# Nanobody variants against ribosomal protein L23a

The target is ribosomal protein L23a, a component of the large ribosomal subunit. The site combines helical surface with a neighbouring strand and nearby loops.

Target sequence: MKKIEDNNTLVFIVDVKANKHQIKQAVKKLYDIDVAKVNTLIRPDGEKKAYVCLAPDYDALDVANKIGII

Starting nanobody (VHH): QWQLVESGGGLVQAGGSLRLSCTASGRIDDDIGMGWYRQTAGNEREWVAYIFMTFLMTYADSVKGRFTISRDNAKNTVYLQMNSLKPEDTAVYYCAAYDVRRNRGFRASDAYSWGQGTPVTVSS

Computed backbone of the complex, before any changes:
């Protein structure tokens, strides 16, 4: 199991119909960054979250600071 | 320059709901991000919610779970559904547009266009 401190990961709320490819492309376009992988989770209340892991040469904290809380 | 026109503000009791609309004069496409901000007297504008495309959303912690942002590209309109309103939500609400092709920043200073604002008052 990968440690959370290695996460370099942004969290978004996404439409339940959105797939990982759409999410990856949207985040790349939005921030002009490389995305290593996307994982999604649908909560019991129906809300879908996307966990977007950035490529190593990008810093999730720096990106998150530009847009506030994700 | 694009014009953004907000509507739907008003007076509402605590616990109530309002739906704000923001209609753009130009076409909202996949390269335009949209957001909502709010401002109380004597304070800087506070970010509330952001939507990119029709499916990528983020919210301020103070409104998460209560507010929902959405957009209808066919109508050039973005919405903010505000539920479970509190007196602390009283503010002038502004719609903002971000042109990703021009600028990668999404702070208030990076917005390409702003609406004139729609006032919301939540009474206790």
């Amino acid at each position: 199991m990968k440690k959370i401190e290695d996460n370099n990961t942004l969290v978004f709320i996404v439409d339940v119909k959105a797939n990982k490819h759409q999410i990856k492309q949207a985040v790349k376009k939005l921030y002009d960054i490389d995305v290593a992988k996307v994982n999604t989770l649908i909560r019991p209340d129906g809300e879908k979250k996307a966990y977007v892991c950035l490529a190593p040469d990008y810093d999730a904290l720096d990106v998150a600071n530009k847009i506030g809380i994700i | 320059q694009w014009q953004l026109v907000e509507s739907g503000g008003g007076l509402v009791q605590a616990g109530g709901s309002l739906r704000l609309s923001c209609t753009a004069s130009g076409r909202i496409d996949d390269d335009i991000g949209m957001g909502w901000y709010r401002q109380t007297a004597g304070n800087e504008r506070e970010w509330v919610a952001y939507i990119f495309m029709t499916f990528l959303m983020t919210y301020a912690d103070s409104v998460k779970g209560r507010f929902t942002i959405s957009r209808d590209n066919a109508k050039n309109t973005v919405y903010l559904q505000m539920n479970s309103l509190k007196p602390e939500d009283t503010a002038v609400y502004y719609c903002a547009a971000y042109d990703v092709r021009r600028n990668r920043g999404f702070r208030a200073s990076d917005a390409y266009s702003w609406g004139q604002g729609t006032p919301v008052t939540v009474s206790s």

All structures and outcomes here are computed predictions, and none has been checked by experiment. Residues are numbered sequentially along each chain, without an antibody numbering scheme. Every replacement is in the nanobody, and each mutant is built on and compared with the baseline, the best design so far.

1. The first mutant has F to V at position 52, in CDR2, where the phenylalanine rests on target helix residues A26, K29 and L30. It is expected to be a far weaker binder than the starting design. No reliable bound structure emerges, possibly because valine is too short to cover this stretch of helix.

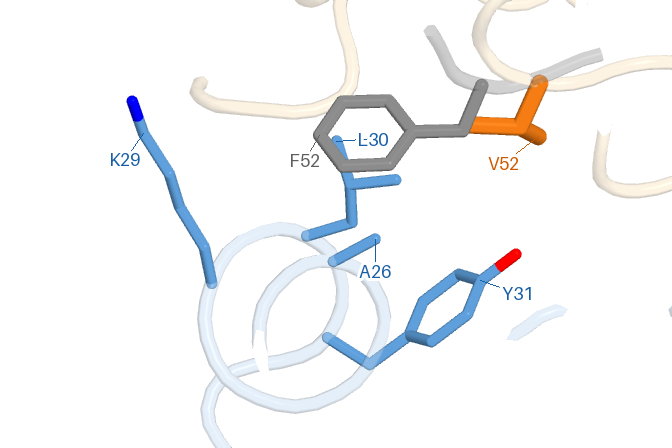
F to V at position 52, with the old side chain gray, the new one orange and target A26, K29, L30 and Y31 blue. Each close-up shows one of several predicted models, with close polar atoms joined by dashes; the text follows the consensus of the predictions, so the two can differ.

2. N to G at position 103 removes a CDR3 side chain that has no lasting contact with the target. Predicted binding is about the same, and the baseline stays. Glycine makes no steady contact either, which suggests that the asparagine contributes little.

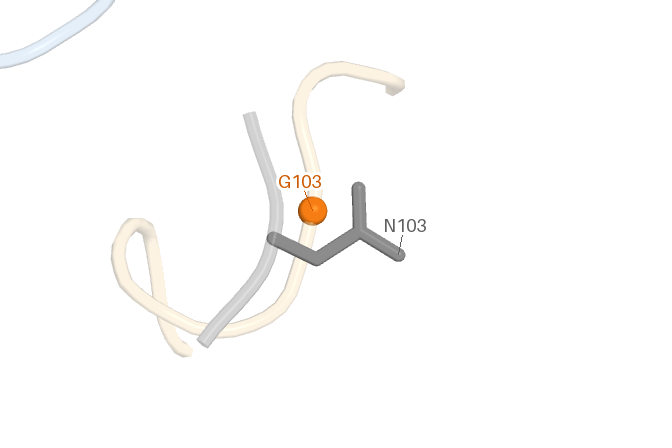
N to G at position 103, with no target residue near enough to show.

3. This mutant pairs M to E at position 53 (CDR2) with V to I at position 100 (CDR3). The methionine touches target A26, and the valine target L30. It is expected to be a comparable binder and is not kept. Glutamate only grazes target A26 and K29, while isoleucine reaches K29 as well as L30. Elsewhere, nanobody Y50 gains target I69 and nanobody F106 loses target Y31, so gains and losses may cancel.

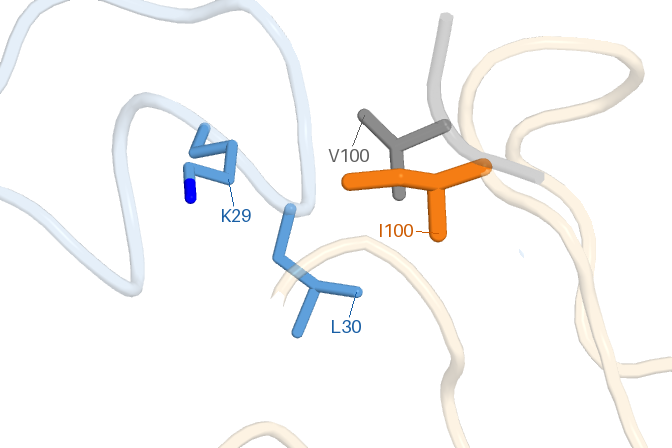
V to I at position 100, beside target K29 and L30.

4. F to H at position 55 alters a CDR2 residue that lies against target A18, Q22 and A26 and shares a backbone hydrogen bond with target D15. A much weaker binder is expected. The complex cannot be modelled with confidence; the smaller, more polar ring probably suits this largely nonpolar patch poorly.

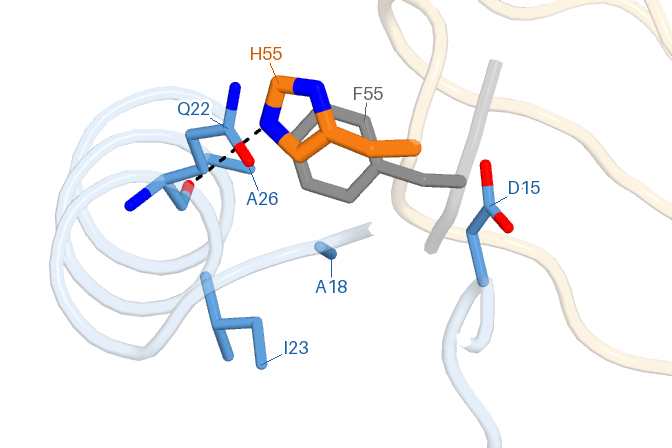
F to H at position 55, with target D15, A18, Q22, I23 and A26.

5. Two CDR3 replacements come together: V to I at position 100, which touches target L30, and R to H at position 104, which touches target D32. The mutant is expected to be a stronger binder and becomes the baseline. Isoleucine adds target K29, while histidine sits against target L30, Y31 and D32 and hydrogen bonds to the L30 backbone. Nanobody R107 also gains a hydrogen bond to the backbone of target N65. A closer fit around the helix end may explain the gain, though neither replacement is tested alone.

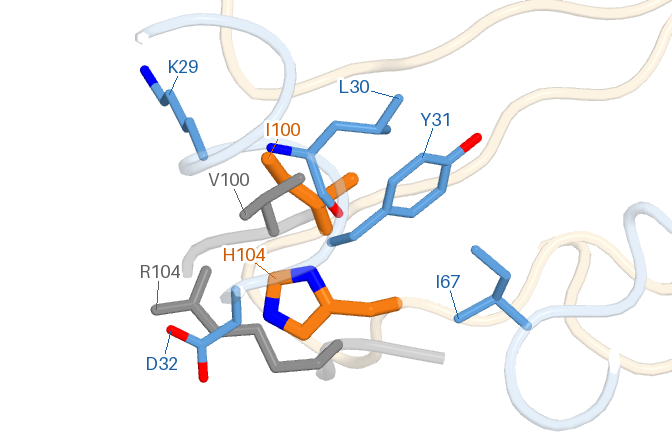
R to H at position 104 and V to I at position 100, with target K29, L30, Y31 and D32.

6. F to V at position 55 puts a short, branched side chain in place of the ring that covers target A18, Q22 and A26. The prediction is a weaker binder. Valine keeps the backbone bond to target D15 and touches I23 and A26, but loses A18 and Q22. Taken with the histidine mutant, this suggests that both size and nonpolar character matter here.

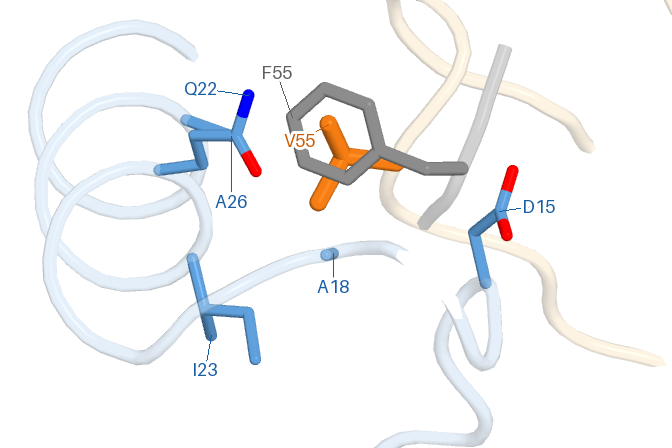
F to V at position 55, among target D15, A18, Q22, I23 and A26.

7. In CDR2, L to K at position 56 replaces a leucine lying against target F12 and V27. This mutant is expected to be a far weaker binder, and it has no dependable placement on the target. The likely cost is burying a charge between hydrophobic side chains.

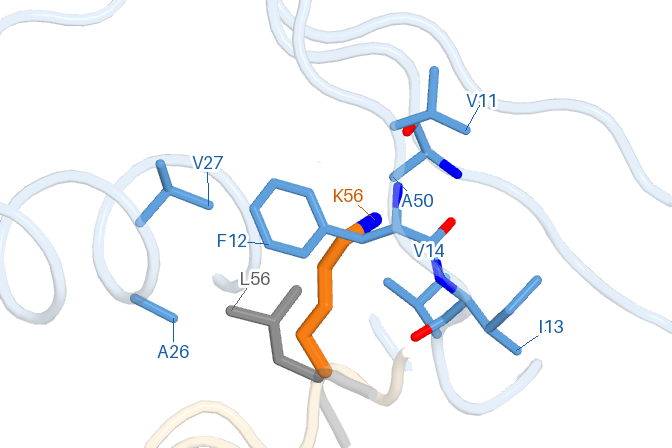
L to K at position 56, overlaid on the baseline pose, with target F12, V14, A26 and V27.

8. Y to N at position 50 and F to T at position 52 change two CDR2 aromatics, the first touching target L30 and the second A26, K29 and L30. Predicted binding is much weaker, with no trustworthy model of the complex. Small polar residues probably leave the helix poorly covered, but their separate effects cannot be read from this pair.

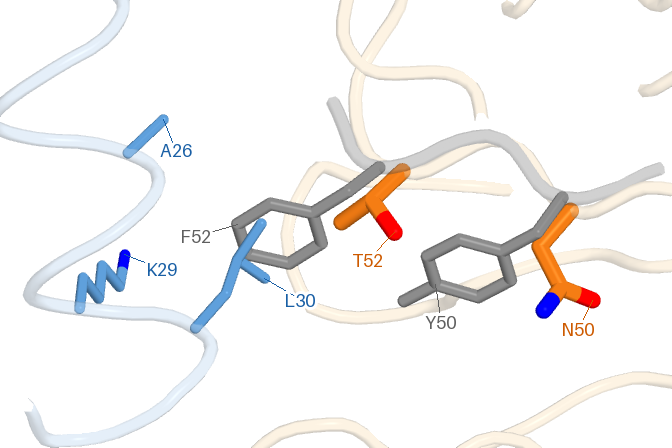
F to T at position 52 and Y to N at position 50, with target A26, K29 and L30.

9. M to L at position 53 exchanges one nonpolar side chain for another where the nanobody meets target A26. An equally good binder is expected, so methionine stays. Leucine keeps that contact, and nanobody F55 adds packing against target D15. The position appears tolerant.

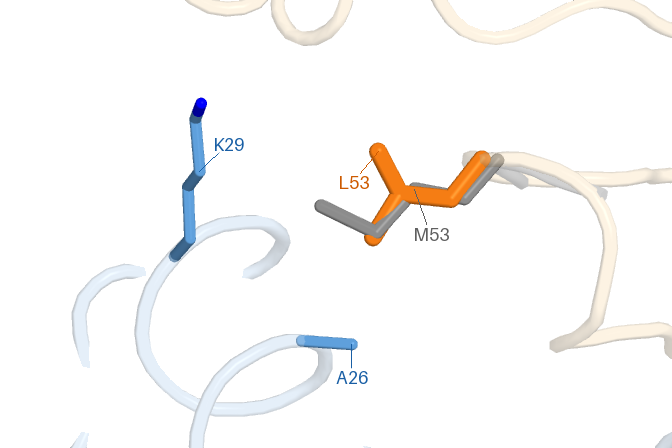
M to L at position 53, near target A26 and K29.

10. F to L at position 52 comes with G to S at position 105, in CDR3. The phenylalanine covers target A26, K29 and L30, while the glycine just brushes target I67. The mutant is expected to be a far weaker binder and yields no reliable complex. Loss of the ring would fit the other results at position 52, although serine may contribute.

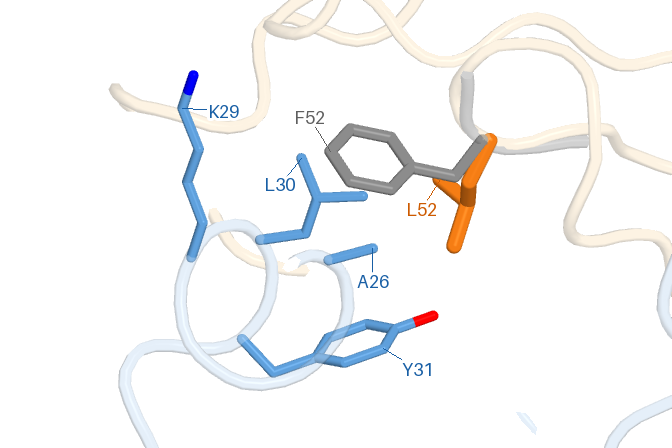
F to L at position 52, facing target A26, K29, L30 and Y31.

11. This mutant combines Y to M at position 50, which touches target L30, with L to F at position 56, which touches target F12 and V27. It is expected to be a weaker binder. Methionine has no steady contact, whereas phenylalanine keeps the leucine's partners and adds target V14, A26, L30 and Y31. Either the missing tyrosine or crowding by the new ring could be responsible.

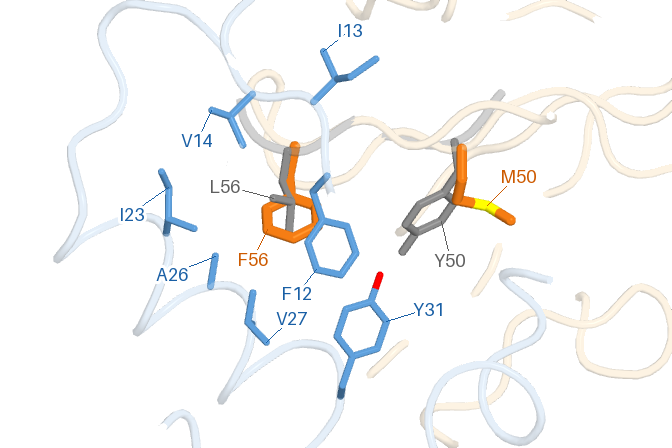
L to F at position 56 and Y to M at position 50, with target F12, V14, A26, V27 and Y31.

12. Y to M at position 50 is now made alone, replacing the ring next to target L30. Again a weaker binder is expected. Methionine finds no lasting partner, although nanobody W47 gains target I69 and nanobody H104 hydrogen bonds to the backbone of target K29. Losing the tyrosine's packing could therefore account for the previous result too.

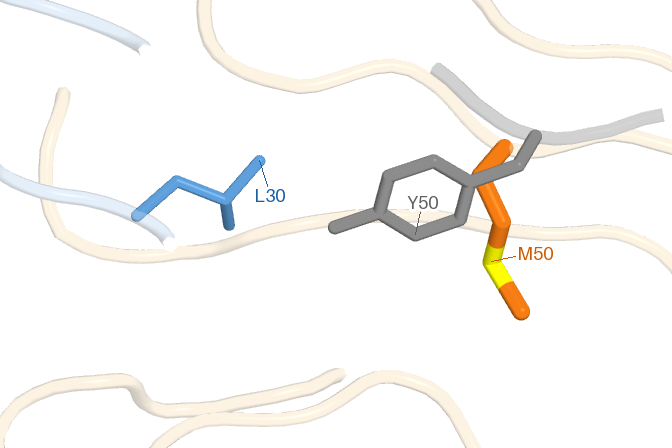
Y to M at position 50, beside target L30.

13. G to P at position 105 puts a rigid residue where glycine lightly touches target I67. Expected binding is essentially unchanged, and glycine is retained. Proline meets target L30, while nanobody F106 shifts its packing from L30 to target K66 and I67. Hydrogen bonds from nanobody F106 and R107 to the backbone of target I67 and N65 disappear, so the loop seems to trade one set of contacts for another.

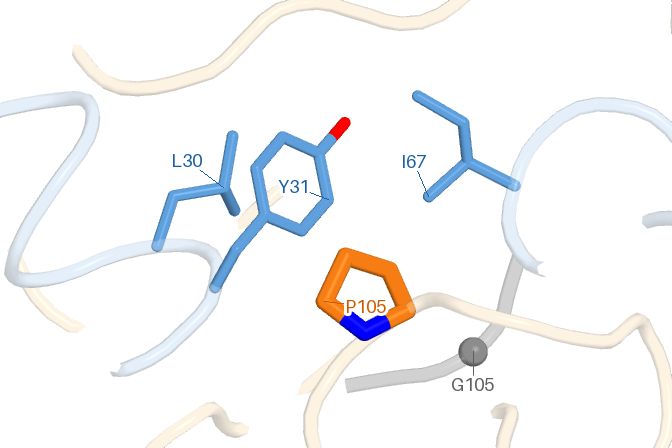
G to P at position 105, with target L30, Y31 and I67.

14. T to Q at position 58 lengthens a CDR2 side chain that rests on target F12. The result is expected to be a stronger binder and is the new baseline. Glutamine keeps F12, reaches target K3 and hydrogen bonds to the backbone of target V11, while nanobody K64 picks up target M1. The extra length probably lets the amide reach a backbone group that threonine cannot.

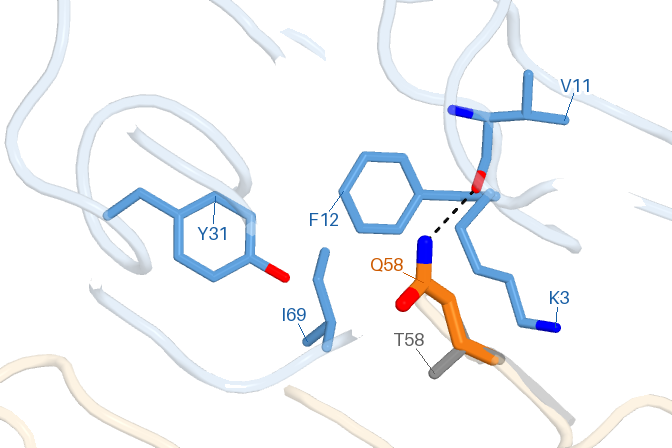
T to Q at position 58, with target K3, V11, F12, Y31 and I69.

15. L to H at position 56 is paired with R to H at position 107, in CDR3. The leucine contacts target F12, A26 and V27; the arginine lies against target K66 and G68 and hydrogen bonds to the backbone of N65 and K66. A far weaker binder is expected, and no convincing pose emerges. A polar ring in a hydrophobic spot, the loss of arginine's reach, or both may be the cause.

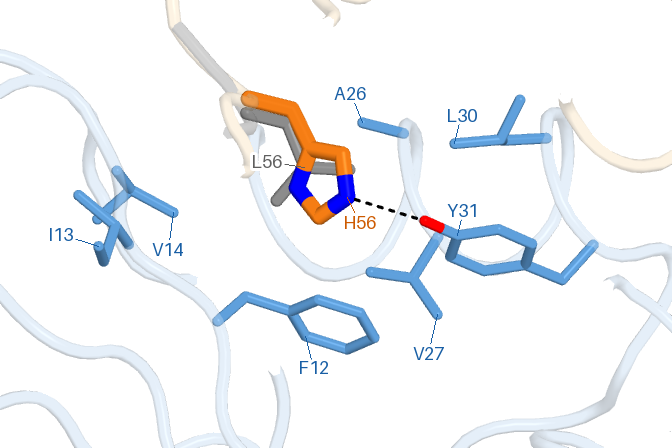
L to H at position 56, among target F12, V14, A26, V27 and L30.

16. G to L at position 33 adds a side chain in CDR1, where glycine has no regular target contact. This mutant is expected to be a stronger binder and is carried forward. Leucine settles against target L30 and nanobody D30 gains a backbone hydrogen bond to target K29, though nanobody R107 stops packing against target K66. Fuller burial of L30 is a plausible reason for the gain.

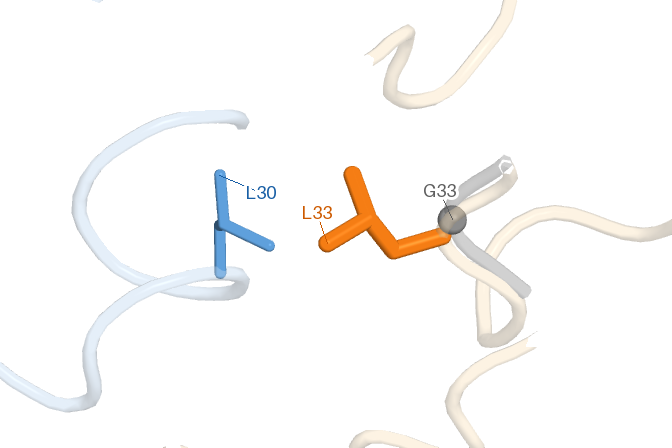
G to L at position 33, next to target L30.

17. L to H at position 56 is made on its own, at the contact with target F12, A26 and V27. The mutant is expected to be a much weaker binder, with no credible bound structure. This replacement could thus explain mutant 15 without the change at position 107. As with lysine, the hydrophobic patch seems to disfavor a polar side chain.

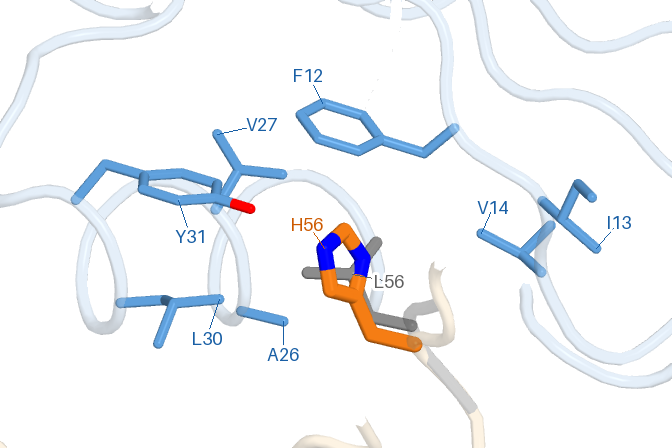
L to H at position 56, with target F12, A26, V27, L30 and Y31.

The best design overall is mutant 16, which is expected to be a far stronger binder than the start and has a confidently modelled interface. It carries G to L at position 33, T to Q at position 58, V to I at position 100 and R to H at position 104.

Final nanobody: QWQLVESGGGLVQAGGSLRLSCTASGRIDDDILMGWYRQTAGNEREWVAYIFMTFLMQYADSVKGRFTISRDNAKNTVYLQMNSLKPEDTAVYYCAAYDIRRNHGFRASDAYSWGQGTPVTVSS

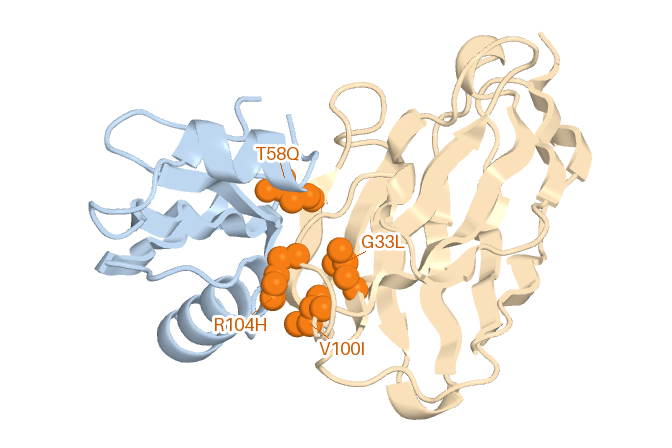
The final complex, with the target pale blue, the nanobody pale orange and side chains that differ from the start as orange spheres.

The predictions favor a binder that covers the target helix around A26, V27 and L30 with nonpolar side chains, while the backbone of nanobody positions 55 and 57 pairs with target D15 and I13. CDR2 carries this core, with aromatic rings preferred at positions 50, 52 and 55 and leucine at 56. Leucine at 33 extends the cover over target L30.

Around the core, the models favor polar side chains that reach the target backbone: glutamine at 58, and histidine at 104 in combination with the nonpolar isoleucine at 100. Nanobody positions 53, 103 and 105 accept the replacements tried with little predicted effect. The changes to avoid are smaller or non-aromatic side chains at 50, 52 and 55, and polar or charged ones at 56.